Recognition of human enhancer of rudimentary homolog by an antibody Fv

The surface covered by this antibody on human enhancer of rudimentary homolog comprised a short β-strand and one face of a long helix near the C-terminus. The strand offered backbone hydrogen bonds, while the helix presented nonpolar side chains among arginines and glutamines.

Target sequence: SHTILLVQPTKRPEGRTYADYESVNECMEGVCKMYEEHLKRMNPNSPSITYDISQLFDFIDDLADLSCLVYRADTQTYQPYNKDWIKEKIYVLLRRQAQQAGK

Starting Fv: VH: EVQLVESGGGLVQPGRSLRLSCTASGFDLSGHIMSWVRQAPGKGLEWVAEIFSRGKVSHTEYAESVKGRFTISRDDSKSIVYLQMNSLRTEDTALYYCTRLGNYDDDISGETYFYMAVWGKGTTVTVSS VL: DIQMTQSPSSVSASVGDRVTITCRASQSIRSHLNWYQQKPGKAPKLLIYAASRLQSGVPSRFSGSGSGTDFTLTISSLQPEDFASYFCQQSLRMPYTFGGGTKVEME

Predicted starting complex, target first:
């Protein structure tokens, strides 16, 4: 489902951005990539980055706002979801990806 | 011949430590979520901890009753999952099982379902004065 | 934490009986509900995942149903090897939690 990610990094509304994705999973990967780019900026001399999911969730909690709109084909409308839903979907995605490596 | 074999259990006094090992065979440990579940004598099942990693991302999670005292870890090259149990209490007395999670991806709903697909035989931990 | 309440705690039954076990979650878990069988002295064995899907190798006399908060495991015609304890488990949210178990025993 088409998914629109809405990001407000700080309380300043001028910093609002959005991105769109072809699926919820691609959107969740996009959130992970946003954090990974943050880590690269904070650690420019590091050849690689690693992190625990809790660090990603702390980063999300520190954003002033994070939400997404998910298209519902059955109603032809977009359903909004908040940070907690996003964190849950990321957790499931990353656990699923960990299982895919063993297949 | 997927198998999980736990070891390292025993009789210990409260406040002491033990390290449990779970030796995995018949599969590549690195691509799986692994967990520990315990069962006190004559009681039901209690999830204890889980561990997974993939590339740059890792995670460990703990039941509240063991958080701060227990540490789950793994050595993928040796195919072993560990449970380090510090500051043991009498209520930690249980048969400890190592489990491997499986998953089912429902393409229609987009949901992913997890379950404990493979269980070891268990190793007994008795914490007593 | 999501609490899982399982009933009955025990049932006496005969071979051939229909046995029904229920499991209630303290909040909706949608269909994230698993059933395990445990025979004395053995590790648990997965029977059903995603509320109603049979694990490979599990006989078709076992079935699961329900969604939301109320779930049922049914054994349509009890066999001698089915005398065991049965546990439900939610897998929606950490910490994963189990029901208290149901012991199915020979009358």
């Amino acid at each position: 489902s088409h998914t629109i990610l809405l990001v407000q990094p700080t309380k300043r509304p001028e910093g609002r951005t959005y991105a769109d994705y072809e699926s919820v999973n691609e959107c969740m990967e996009g959130v992970c990539k946003m954090y990974e780019e943050h880590l690269k900026r904070m650690n420019p001399n590091s050849p690689s980055i690693t992190y625990d999911i809790s660090q990603l969730f702390d980063f999300i909690d520190d954003l002033a706002d994070l939400s997404c709109l998910v298209y519902r084909a059955d109603t032809q409308t977009y359903q909004p979801y908040n940070k907690d839903w996003i964190k849950e979907k990321i957790y499931v995605l990353l656990r699923r990806q960990a299982q895919q490596a063993g297949k | 011949e997927v198998q999980l074999v736990e070891s390292g259990g025993g009789l210990v006094q409260p406040g002491r430590s033990l390290r449990l090992s779970c030796t995995a065979s018949g599969f590549d440990l690195s691509g799986h979520i692994m967990s520990w579940v315990r069962q006190a004598p004559g009681k039901g099942l209690e999830w204890v901890a889980e561990i997974f990693s993939r590339g740059k991302v890792s995670h460990t999670e703990y039941a509240e009753s063991v958080k701060g005292r227990f540490t789950i870890s793994r050595d993928d090259s040796k195919s072993i999952v560990y449970l380090q149990m510090n500051s043991l209490r009498t209520e930690d007395t249980a048969l400890y099982y190592c489990t491997r999670l499986g998953n089912y991806d429902d393409d229609i709903s987009g949901e992913t379902y997890f379950y404990m697909a493979v269980w070891g035989k268990g190793t007994t931990v008795t914490v007593s004065s | 934490d999501i609490q899982m309440t399982q009933s009955p705690s025990s049932v006496s039954a005969s071979v051939g009986d229909r046995v029904t076990i229920t499991c209630r979650a303290s909040q909706s878990i949608r269909s994230h509900l698993n059933w395990y069988q445990q025979k004395p002295g053995k590790a648990p064995k997965l029977l059903i995942y995603a509320a109603s899907r049979l694990q490979s190798g599990v006989p078709s006399r076992f079935s699961g149903s329900g969604s939301g908060t109320d779930f049922t495991l049914t054994i349509s015609s009890l066999q001698p090897e089915d005398f065991a304890s049965y546990f439900c488990q939610q897998s929606l949210r950490m910490p994963y939690t189990f029901g208290g178990g149901t012991k199915v025993e020979m009358e």

Binder residues are marked HC or LC for the heavy or light chain and numbered sequentially along each; unmarked residues belong to the target. All structures and effects on binding were inferred from computational predictions, not measured. Each variant was built on and compared with the reference, the best design so far, initially the starting Fv.

HC K56→I, in CDR-H2, probably left predicted binding about as tight as before. The lysine's salt bridge to E36 gave way to broader packing that took in I49 and T50, while the backbone hydrogen bond to Y51 remained. The trade appeared even, and the lysine was kept.

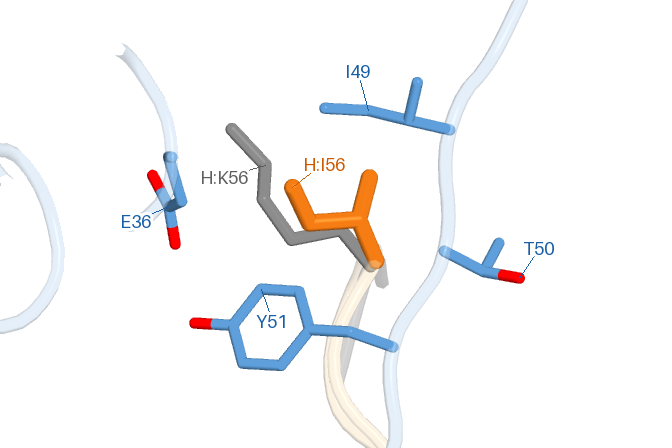
HC K56→I, with the old side chain gray, the new one orange, and target residues E36, I49, T50 and Y51 blue. Each close-up shows one of several predicted models, with close polar atoms joined by dashes; the description keeps to bonds found in a majority of the models.

Carrying HC N103→L in CDR-H3, the binder was impaired in predicted binding. Leucine still lay against Q99 on the helix but could not reproduce the asparagine's hydrogen bond to it, a plausible source of the loss.

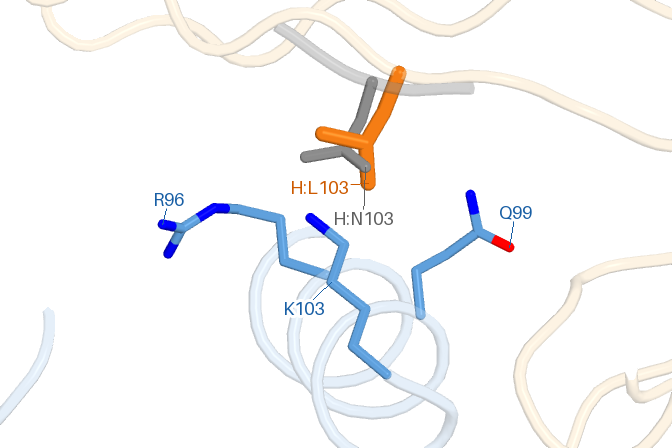
HC N103→L beside target R96, Q99 and K103.

HC N103→P greatly weakened modelled binding. Proline contacted R96 and Q99, but the hydrogen bond to Q99 was again missing, as was another from the backbone of HC I33. Its rigid ring may have added loop strain to the loss of the amide.

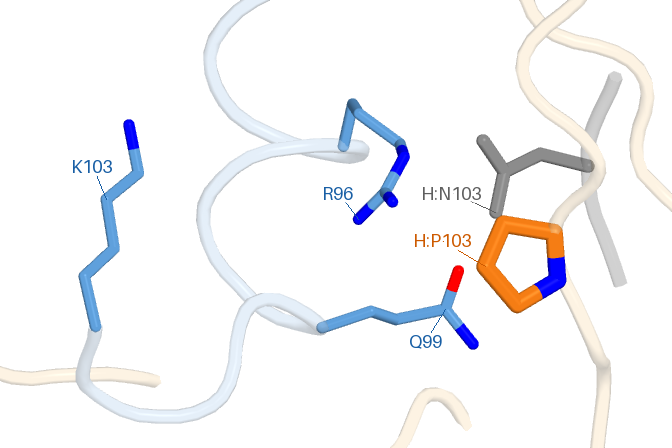
HC N103→P beside target R96, Q99 and K103.

Relative to the reference, HC I33→Y/G102→T greatly weakened the predicted association. HC I33, in CDR-H1, had rested against R95 and Q99, while HC G102, in CDR-H3, had grazed Q99. The variant could not be placed reliably on the target, so crowding by the larger side chains remained a conjecture.

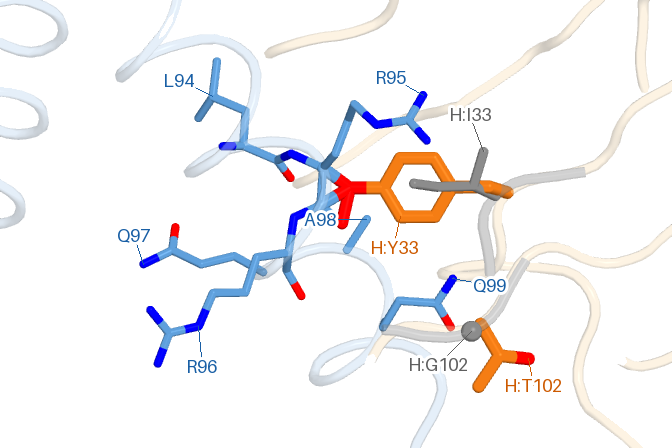
HC I33→Y/G102→T with target residues L94 through Q99.

The computed effect of HC I33→Y/F114→Y was strongly negative. Both original residues had contacted R95, and again no dependable binding geometry emerged. Suspicion fell on the shared tyrosine at HC 33, although it was never tested alone.

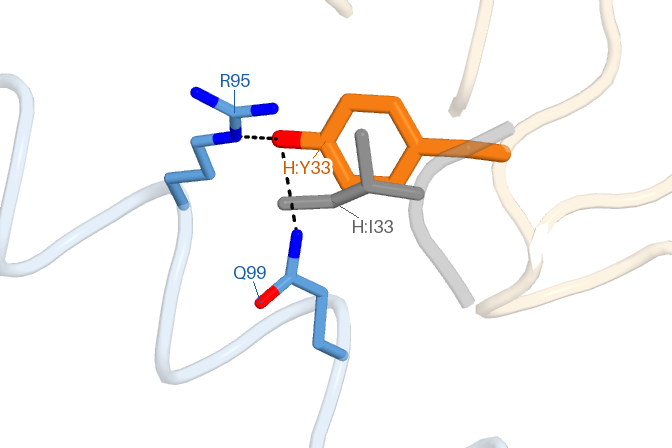
HC I33→Y with target R95 and Q99.

The sequence containing HC H32→E/LC R30→K was predicted to bind much more loosely. HC 32 remained marginal to the interface, and the CDR-L1 lysine made no stable contact where arginine had approached the like-charged K89. Hydrogen bonds to Y91 and Q99 were lost elsewhere, but neither change could be singled out.

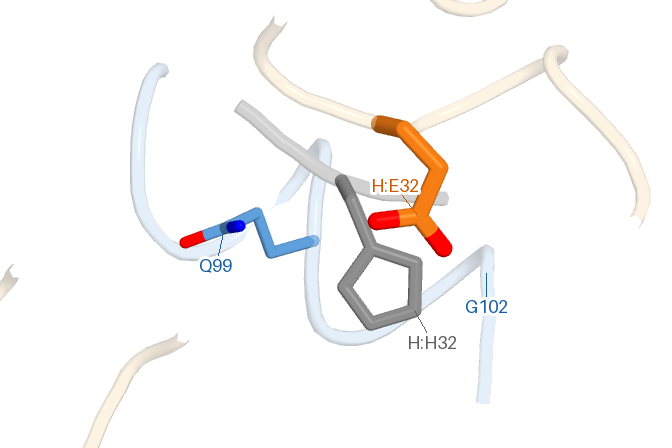
HC H32→E near target Q99 and G102.

HC E50→H, in CDR-H2, probably loosened binding, according to the prediction. Glutamate had formed a salt bridge with R95 and a hydrogen bond with Y91; histidine only brushed Y91, and the binder shifted. This suggested that R95 favored an acidic partner. The starting Fv remained the reference.

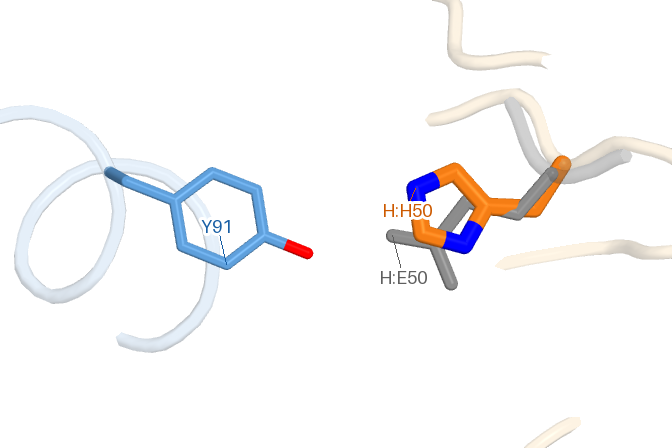
HC E50→H near target Y91, with the old binder superimposed on the new pose.

With HC S58→Y in CDR-H2, the binder was improved in predicted binding and became the reference. Serine had paired its backbone with Y51 and I53, whereas tyrosine paired with I49 and Y51 and lay against S48 and T50. HC K56 likewise moved its backbone pairing to I49 and left E36. The loop had thus slid two residues along the target strand, perhaps into a better fit.

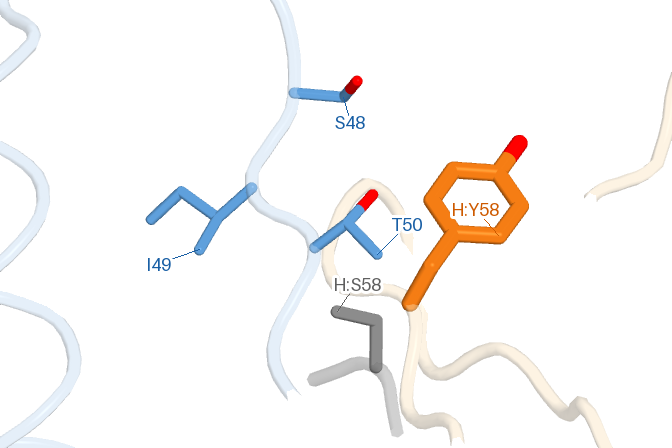
HC S58→Y beside target S48, I49 and T50, with the old binder superimposed on the new pose.

HC K56→I/V57→L sharply weakened computed binding. Valine had contacted E36 and Y51, but leucine reached Y51, D52, I53 and L94. The binder shifted, HC 56 returned to pairing with Y51, and HC Y58 lost its backbone bond to I49.

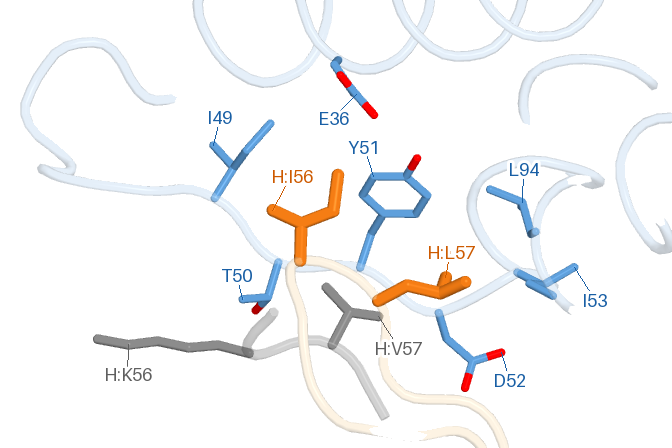
HC K56→I/V57→L with target E36, I49 through I53 and L94, the old binder superimposed on the new pose.

Against the same reference, HC V57→L alone greatly weakened the predicted association. Leucine made the same contacts as in the double variant, and the binder again moved, separating HC F52 from L94. One extra methylene thus sufficed for a large loss, possibly because it could not fit without displacing its neighbors.

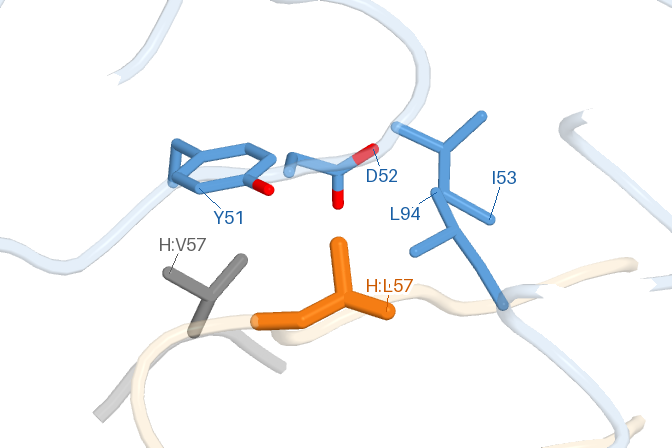
HC V57→L with target Y51, D52, I53 and L94, the old binder superimposed on the new pose.

The predicted effect of HC Y58→V was about neutral. In a shifted pose, valine kept the backbone bond to Y51 but gave up the contacts with S48, I49 and T50. The aromatic ring therefore seemed dispensable; tyrosine and valine both favor extended backbone more than serine does, which may have mattered more. Tyrosine was retained.

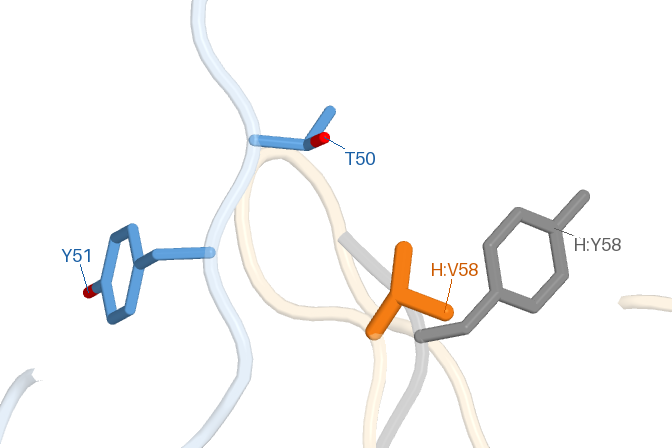
HC Y58→V beside target T50 and Y51, with the old binder superimposed on the new pose.

The sequence containing HC K56→I, now alongside HC Y58, was expected to bind with essentially unchanged tightness. Isoleucine preserved the contact with S48 and the backbone bond to I49, suggesting that the positive charge was unnecessary. The reference stood.

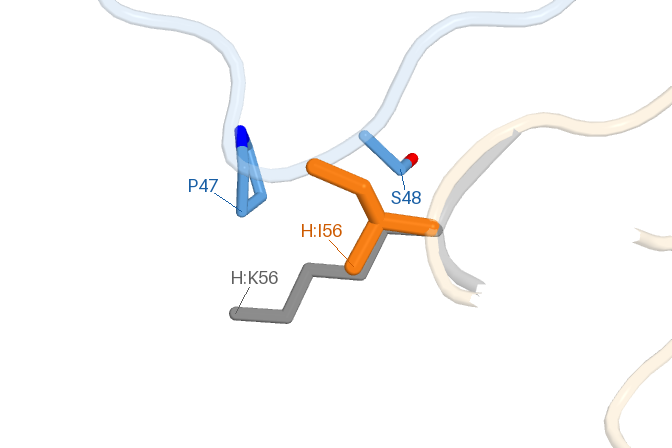
HC K56→I near target P47 and S48.

HC K56→L probably left the modelled complex less tightly bound, and was set aside. Leucine also maintained the S48 and I49 interactions, so local contacts did not explain its difference from isoleucine. Farther away, hydrogen bonds from HC T112 to R96 and LC Y96 to Y91 disappeared.

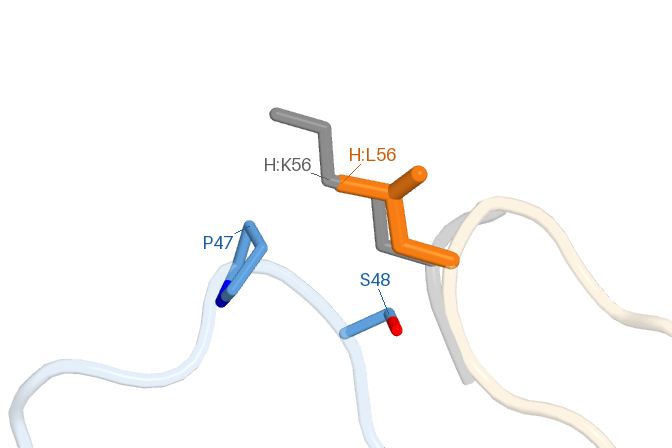
HC K56→L near target P47 and S48.

Carrying HC K56→L/L101→E, the binder was slightly improved in predicted binding, and both changes entered the reference. HC L56 only skimmed I49, while in CDR-H3 the glutamate exchanged a backbone hydrogen bond to Q99 for a salt bridge with R95. Since HC K56→L alone had been unfavorable, the gain was attributable to the glutamate, plausibly through this charge pairing.

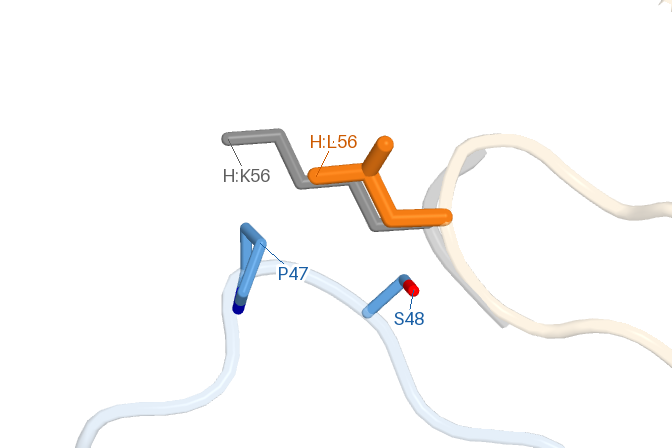
HC K56→L in the double variant, near target P47 and S48.

HC L56→I/N103→L left computed binding much as it was and was not adopted. Isoleucine restored the S48 contact and the backbone bond to I49, while leucine stayed against R96 and Q99 without the asparagine's hydrogen bonds to them. A gain on the strand may have offset a loss on the helix, consistent with the single changes.

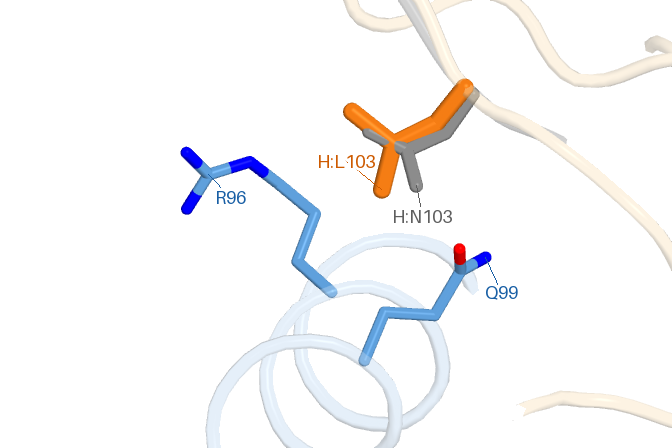
HC N103→L beside target R96 and Q99.

Relative to the reference, HC L56→I/V57→L greatly weakened the modelled association. HC L57 again reached I53 and L94, HC I56 paired with Y51, and HC N103 lost contacts on the helix. The result echoed the earlier intolerance of leucine at HC 57.

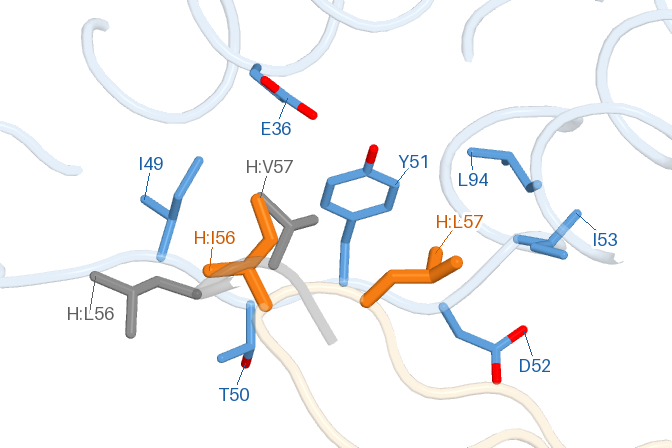
HC L56→I/V57→L with target E36, I49 through I53 and L94.

The predicted effect of LC Y96→W, in CDR-L3, was positive, and this variant became the reference. Tyrosine had hydrogen-bonded to R95; tryptophan instead lay against that arginine and hydrogen-bonded to Y91. An indole offers both a broad face for a cation and an NH donor, which may have suited this pair. Y91 also gained contacts with HC F114 and the LC S91 backbone.

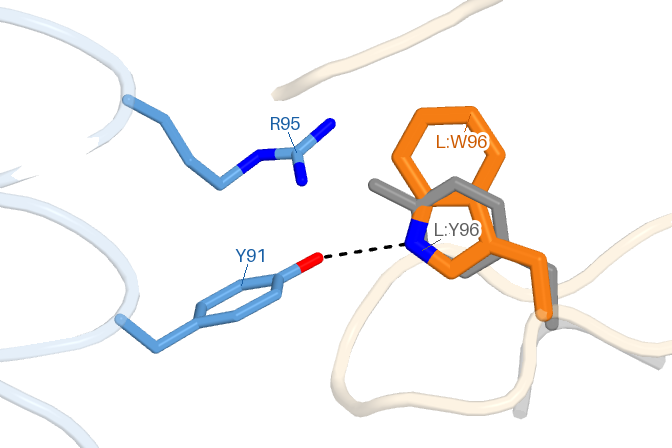
LC Y96→W with target Y91 and R95.

The sequence containing HC S30→L was predicted to bind about as tightly as the reference and was not kept. Both side chains merely grazed G102 at the end of the helix, where added nonpolar surface apparently found little to cover.

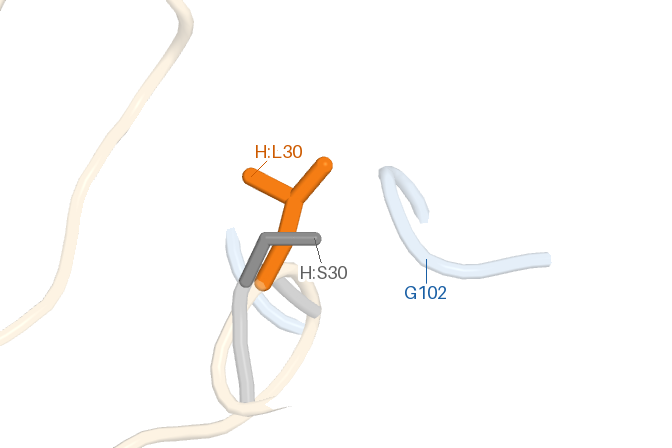
HC S30→L near target G102.

The best design overall carried HC K56→L/S58→Y/L101→E and LC Y96→W. It had a confidently modelled interface and was predicted to bind far better than the starting Fv.

Final Fv: VH: EVQLVESGGGLVQPGRSLRLSCTASGFDLSGHIMSWVRQAPGKGLEWVAEIFSRGLVYHTEYAESVKGRFTISRDDSKSIVYLQMNSLRTEDTALYYCTREGNYDDDISGETYFYMAVWGKGTTVTVSS VL: DIQMTQSPSSVSASVGDRVTITCRASQSIRSHLNWYQQKPGKAPKLLIYAASRLQSGVPSRFSGSGSGTDFTLTISSLQPEDFASYFCQQSLRMPWTFGGGTKVEME

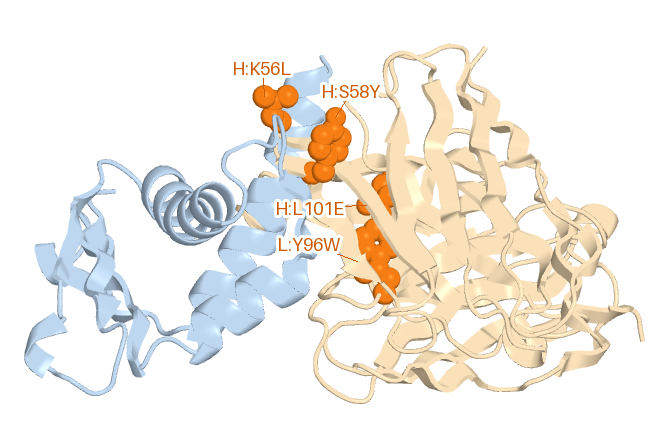
The final complex, with the target pale blue, the binder pale orange and the side chains that differ from the start as orange spheres.

On the helix, the predictions favored surrounding R95 with acids at HC 50 and HC 101 and with nonpolar or aromatic surfaces from HC I33, HC F52, HC F114 and LC W96, the last also hydrogen-bonding to Y91. Asparagine at HC 103 suited Q99, and HC D105 paired with R96. Along the strand, they favored backbone pairing of HC 56, 58 and 60 with I49, Y51 and I53, with valine at HC 57 and tyrosine or valine at HC 58. At HC 56, lysine and isoleucine served equally, while leucine was carried forward only in company with HC E101. The predictions argued against leucine at HC 57, histidine at HC 50, proline or, less strongly, leucine at HC 103, and, on the evidence of paired changes only, tyrosine at HC 33 and HC H32→E/LC R30→K.